# Antibody Fv variants against a RimI-like acetylase

The target is an enzyme resembling RimI, the acetylase of ribosomal protein S18, and the sequence used may represent a single domain.

Target sequence: MTIMAPLGYELAAGIPSVDDYVRLRVAAGLGGRTQEAAAAGLPNTWFGVLVAHQKEVVGMGRIIGDGGCFFQIVDMAVDPRHQGKGLGQCIMRALVEHLKAHAPDSAYISLIAVRRAQSLYERFGFRPTRGLGMSLDLS

The binder is an antibody Fv, whose heavy- and light-chain residues carry the prefixes H: and L:. Unprefixed residues belong to the target, and numbering is sequential along each chain.

Starting design: VH: QVQLVQSGAEVKKPGASVKVSCKAFGYTFTSHDIHWVRQAPGQGLEWVGWIVPNTGKTNYAQKFQGRVTMTRDTSISTAYMELSRLRSDDTAVYYCARFVRPGLLFDIWGQGTMVTVSS VL: DIQMTQSPSSVSASVGDRVTIACRASESWLSLLNWYQQRPGKAPQLLIYAASRLASGVPSRFSGSGSGTDFTLTINSLQPEDFATYYCQQYNLNIVTFGGGTKLEIK

The site includes strand residues Glu10 to Ala12, Trp46 and Phe47, loop residues Ile3 and Gly14, and two helical histidines, His98 and His102. Initially, CDR-L1 lies along the stretch from Glu10 to Gly14, CDR-H3 covers Trp46 and Phe47, and both chains reach the histidines.

All structures and binding effects described here are computed, not measured. Each variant is compared with its parent, the highest-ranking design at that point.

## Asparagine in place of H:Asp33

H:Asp33, in CDR-H1, forms a hydrogen bond with His102. Replacing it with asparagine is predicted to be deleterious, and the parent is retained. The variant has no reliably modelled binding pose. Since asparagine preserves size but removes charge, the carboxylate may be the better partner for the histidine.

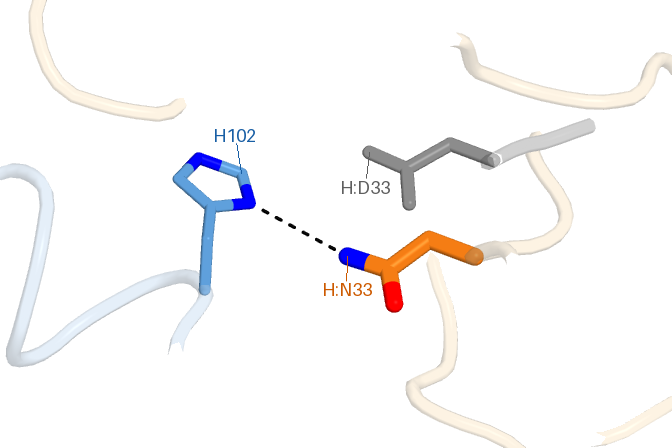
Asparagine (orange) in place of H:Asp33 (gray), with the target's His102 in blue. In every panel, a dashed line is a polar contact in that particular model; the discussion ignores those that don't recur across predictions.

## Phenylalanine in place of L:Leu93

In CDR-L3, L:Leu93 rests against Ile3. With phenylalanine here the design ranks higher and becomes the parent. The ring contacts Leu11, Ala12 and Ala94, while L:Tyr91 gains a hydrogen bond to His98. The larger side chain probably covers this nonpolar patch more fully.

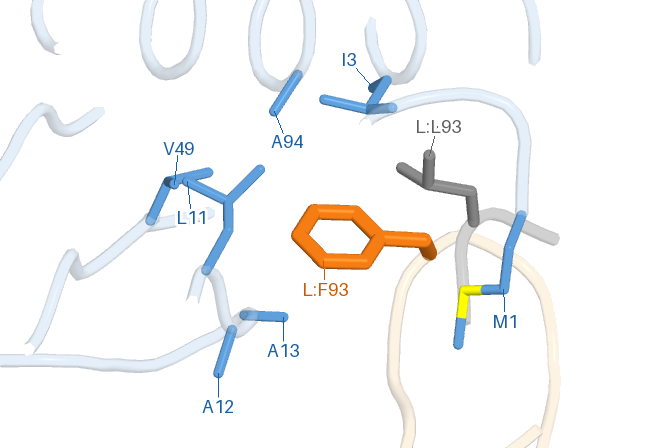
Phenylalanine in place of L:Leu93, with target residues including Ile3, Leu11, Ala12 and Ala94.

## Valine in place of L:Leu32

This mutation shortens L:Leu32, a CDR-L1 residue lying against Gly14. Predicted affinity decreases sharply, and the mutation is dropped. No dependable complex emerges, but valine's shorter reach and branching next to the backbone may fit this position poorly.

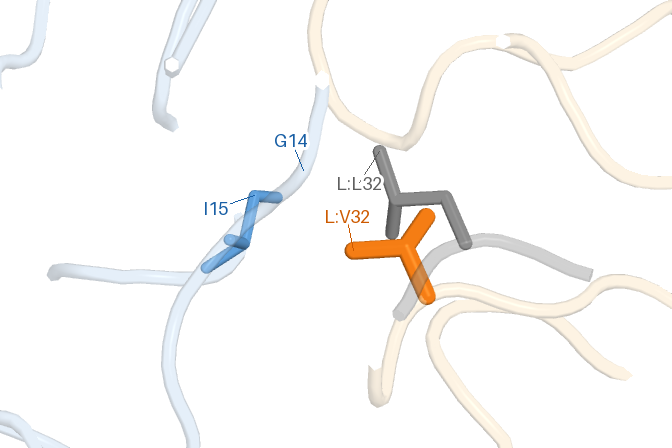
Valine in place of L:Leu32, beside Gly14 and Ile15.

## Alanine in place of L:Asn94

L:Asn94 provides a hydrogen bond from CDR-L3 to His102. Alanine is predicted to diminish binding greatly, so asparagine stays. The Fv cannot be placed with confidence. A methyl side chain forms no hydrogen bonds, which suggests that the polar contact matters.

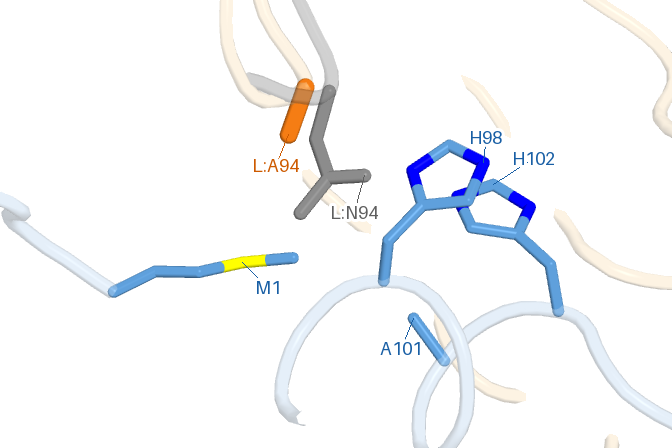
Alanine in place of L:Asn94, with Met1, His98, Ala101 and His102.

## Leucine in place of H:Arg101

H:Arg101, in CDR-H3, lies against Trp46, His98 and His102 and hydrogen-bonds to both histidines. The leucine variant ranks far lower and is set aside. Its pose is uncertain, but leucine presumably cannot replace arginine's combination of long reach and hydrogen-bond donors.

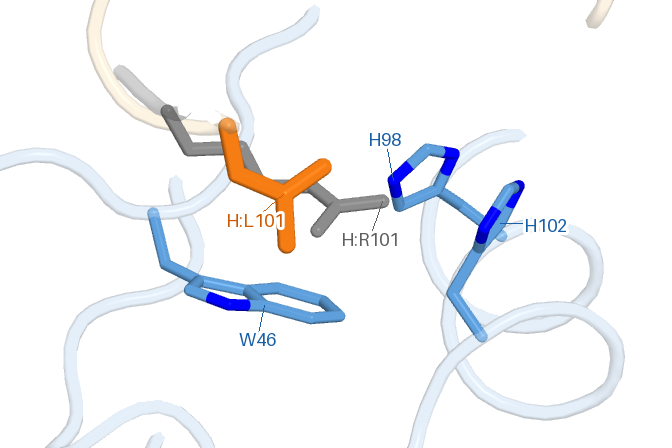
Leucine in place of H:Arg101, superimposed on the parent's pose, with Trp46, His98 and His102.

## Isoleucine in place of L:Trp29 and glycine in place of L:Asn94

In the parent, L:Trp29 of CDR-L1 contacts Ala12, Leu50 and Val57, and L:Asn94 bonds to His102. Together the mutations are predicted to be strongly deleterious, and the parent stands. There is no trustworthy pose, and the two effects cannot be separated. Removing the L:Asn94 amide could suffice, given the result with alanine.

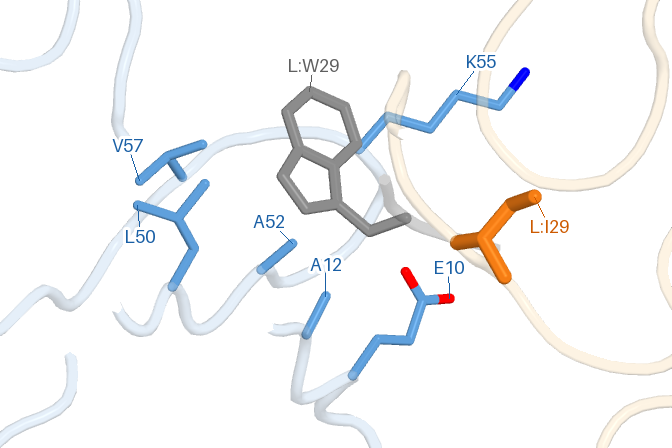
Isoleucine in place of L:Trp29, with target residues including Ala12, Leu50 and Val57.

## Lysine in place of H:Arg101 and phenylalanine in place of L:Asn92

H:Arg101 engages Trp46 and both histidines, whereas L:Asn92, in CDR-L3, only grazes Leu11, Ala12 and Ala13. This pair of mutations ranks far below the parent and is not kept. No convincing interface is modelled. Loss of the guanidinium group, added bulk beside the target strand, or both could be responsible.

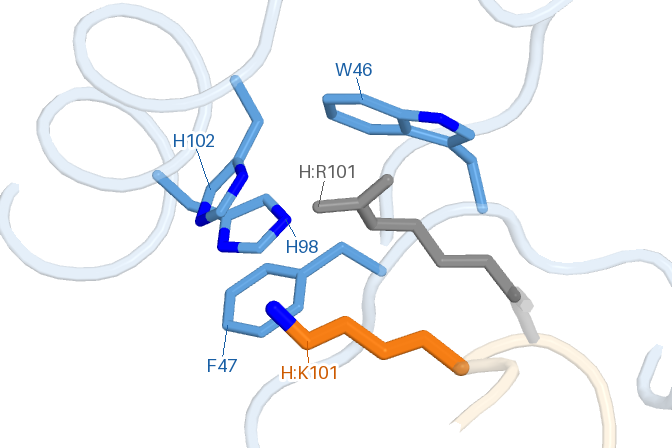
Lysine in place of H:Arg101, with Trp46, Phe47, His98 and His102.

## Serine in place of H:Asp33

Here a small hydroxyl side chain replaces the carboxylate that bonds to His102. Predicted affinity decreases markedly, leaving the parent unchanged. The binding geometry is unresolved. Serine can form hydrogen bonds, but it is shorter and uncharged, so polarity alone appears insufficient.

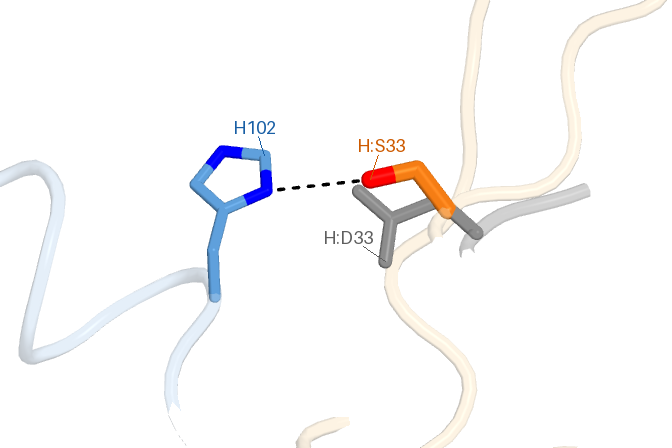
Serine in place of H:Asp33, beside His102.

## Lysine in place of H:Arg101

Lysine is now the sole mutation, replacing the arginine that contacts Trp46, His98 and His102. It is predicted to diminish binding severely and is discarded. No reliable pose is obtained. Positive charge is conserved, so the site probably depends on the flat guanidinium group and its multiple donors. This mutation could also account for the result of the pair that included L:Phe92.

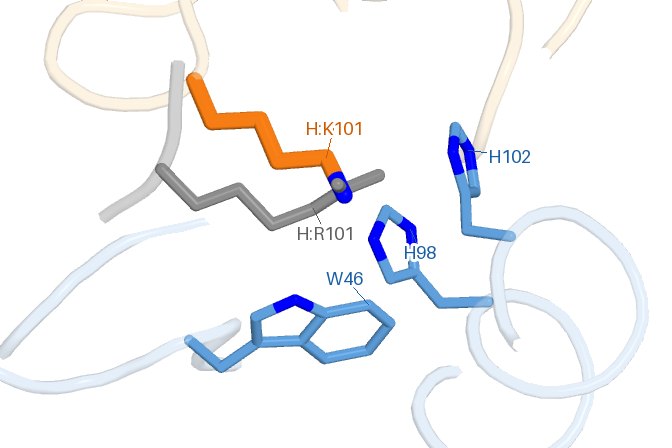
Lysine in place of H:Arg101, with Trp46, His98 and His102.

## Arginine in place of H:Asn54

H:Asn54, in CDR-H2, touches Pro104 in the loop following the histidine-bearing helix. The arginine variant ranks much lower and is not carried forward. Its placement on the target is uncertain. A long, charged side chain may be hard to accommodate against the proline, even with the acidic Asp105 nearby.

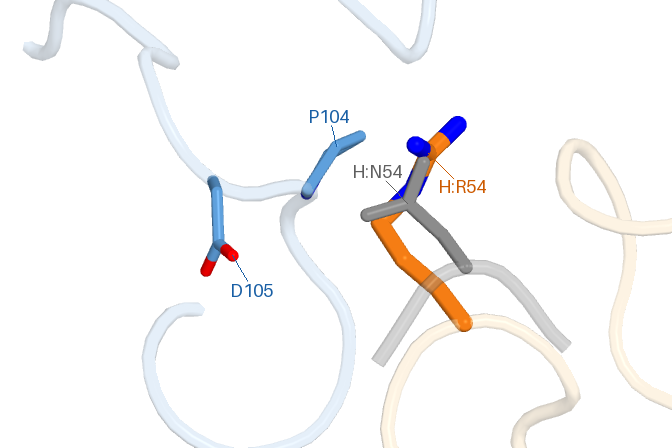
Arginine in place of H:Asn54, with Pro104 and Asp105.

## Glutamine in place of L:Leu32

This mutation exchanges the leucine lying against Gly14 for a polar amide. It is predicted to boost binding and joins L:Phe93 in the parent. L:Gln32 only brushes Gly14 and Ile15, but L:Ser31 gains a hydrogen bond to the Ala13 backbone and L:Trp29 gains contact with Glu10. The benefit may be indirect: glutamine, longer and more flexible than valine, could let CDR-L1 settle along the strand.

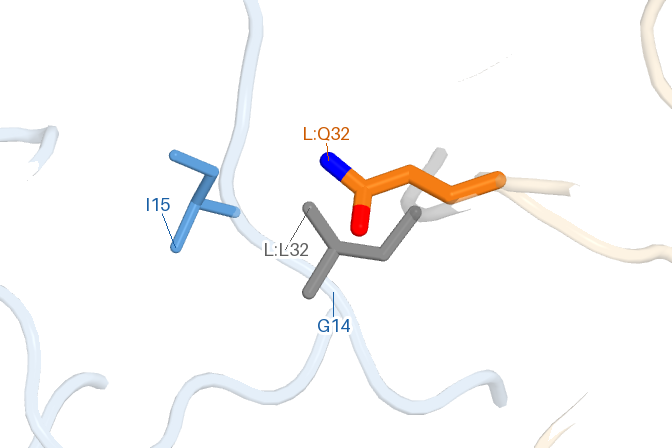
Glutamine in place of L:Leu32, beside Gly14 and Ile15.

## Leucine in place of H:Asn54 and isoleucine in place of L:Trp29

H:Asn54 touches Pro104, while L:Trp29 now contacts Glu10, Ala12, Leu50, Ala52 and Val57 and hydrogen-bonds to Glu10 through its own backbone. With both replaced, predicted affinity increases substantially, and this variant becomes the parent.

H:Leu54 still meets Pro104. Around it, H:Trp50 gains contact with Ala101, H:Thr55 reaches Pro104, and H:Lys57 hydrogen-bonds to the Ala103 backbone. L:Ile29 makes only marginal contact with Ala12, and both the L:Ser31 bond to Ala13 and the L:Phe93 contact with Ala12 disappear. Leucine may suit the nonpolar proline ring, or the smaller light-chain residue may let the Fv shift toward the helix. Neither mutation is tested alone, so the credit cannot be divided.

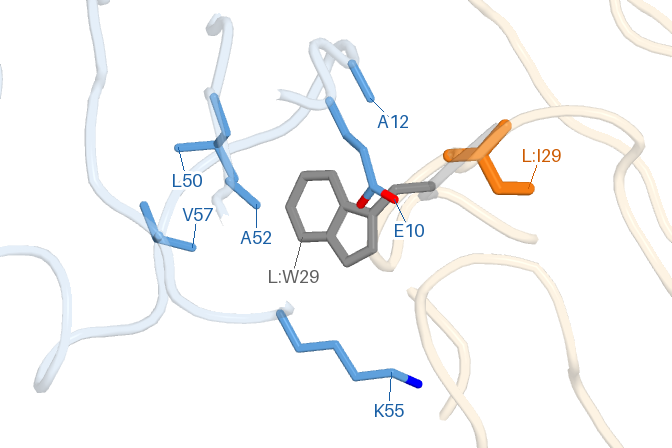
Isoleucine in place of L:Trp29, with target residues including Glu10, Ala12, Leu50, Ala52 and Val57.

## Leucine in place of H:Thr55

H:Thr55, in CDR-H2, sits against Pro104. Leucine is predicted to be highly deleterious, and threonine is retained. The new side chain touches His102, Ala103 and Pro104, but H:Lys57 loses its hydrogen bond to the Ala103 backbone and its salt bridge with Asp105, and H:Trp50 leaves Ala101. The extra bulk seems to displace interactions worth more than the added packing.

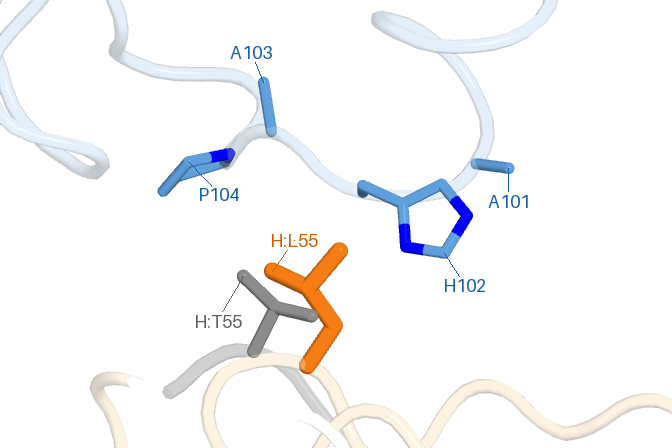
Leucine in place of H:Thr55, with Ala101, His102, Ala103 and Pro104.

## Isoleucine in place of H:Asp33

A branched hydrocarbon here replaces the aspartate bonded to His102. The variant ranks far lower, so the parent stands. Isoleucine contacts His102 without a hydrogen bond. Some packing is gained along Ala12 to Gly14, but H:Arg101 loses packing against His98, and H:Pro102 parts from Ile15 and Thr45. Together with the asparagine and serine results, this suggests that the carboxylate both engages His102 and helps position CDR-H3.

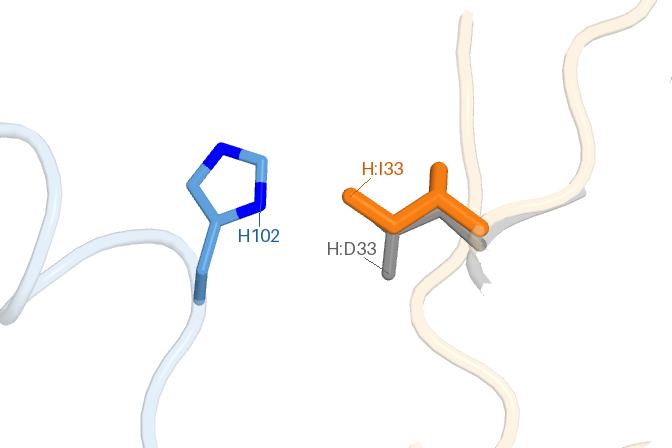
Isoleucine in place of H:Asp33, beside His102.

## Leucine in place of H:Val52

H:Val52, in CDR-H2, lies against His102. Lengthening it to leucine is predicted to diminish binding greatly, and valine is kept. Leucine still touches His102, and L:Phe93 gains contact with Ala94. However, H:Trp50 loses packing with Ala101, H:Leu104 with Phe47, and L:Asn92 with Ala12. These scattered losses suggest that the larger residue shifts the whole Fv.

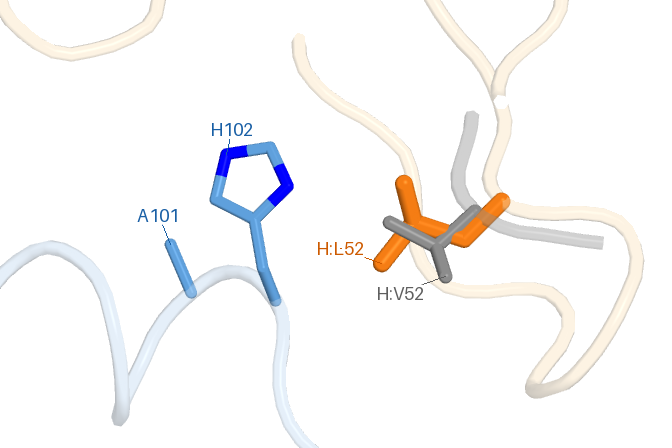
Leucine in place of H:Val52, with Ala101 and His102.

## Phenylalanine in place of L:Ile29

L:Ile29 scarcely reaches Ala12, and this mutation returns an aromatic ring to the position. Predicted affinity decreases, so isoleucine remains. Phenylalanine likewise only skims Ala12. Contacts appear elsewhere with Ala13 and Gly14, but H:Leu104 leaves Phe47, and L:Tyr91 loses its packing with His98 and its hydrogen bond to His102. The ring may tilt the light chain away from the histidines.

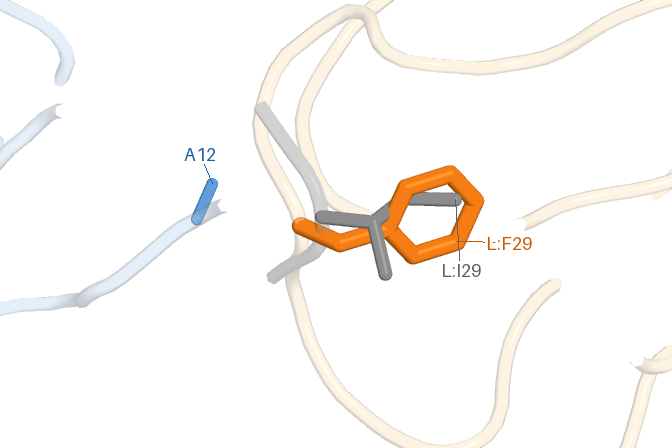
Phenylalanine in place of L:Ile29, beside Ala12.

## The final design and what the target favors

The best design carries H:Leu54, L:Ile29, L:Gln32 and L:Phe93. It ranks far higher than the starting design, and its interface is modelled with confidence.

Final design: VH: QVQLVQSGAEVKKPGASVKVSCKAFGYTFTSHDIHWVRQAPGQGLEWVGWIVPLTGKTNYAQKFQGRVTMTRDTSISTAYMELSRLRSDDTAVYYCARFVRPGLLFDIWGQGTMVTVSS VL: DIQMTQSPSSVSASVGDRVTIACRASESILSQLNWYQQRPGKAPQLLIYAASRLASGVPSRFSGSGSGTDFTLTINSLQPEDFATYYCQQYNFNIVTFGGGTKLEIK

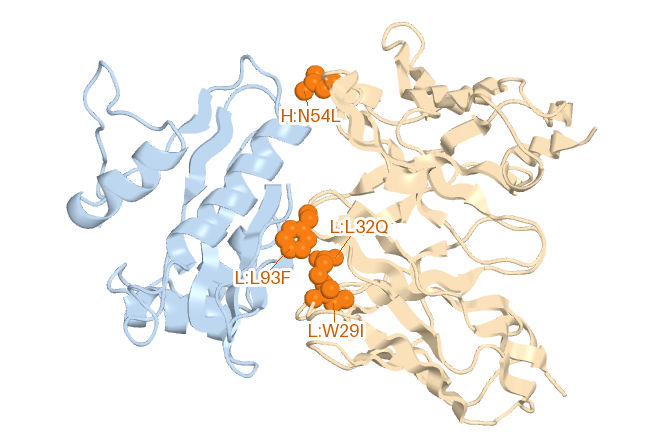
The final complex, with the target in pale blue, the binder in pale orange and side chains that differ from the start as orange spheres.

The predictions favor a specific polar network around His98 and His102. H:Asp33 and L:Tyr91 bond to His102, while H:Arg101 and L:Asn94 bond to both histidines, and the arginine also holds Trp46. Every tested replacement of the aspartate, arginine or asparagine ranks lower, including conservative ones.

Beside this network, the models prefer compact side chains at H:52 and H:55, which appear to leave room for H:Trp50 to meet Ala101 and H:Lys57 to reach Ala103 and Asp105. Phenylalanine at L:93 suits the nonpolar patch around Ile3 and Leu11, and flexible glutamine is preferred at L:32. Leucine at H:54, against Pro104, and isoleucine at L:29 are favored as a pair.

The predictions argue against leucine at H:52 or H:55, arginine at H:54, valine at L:32 and phenylalanine at L:29. More generally, they disfavor extra packing that comes at the cost of polar contacts with the histidines and the loop that follows them.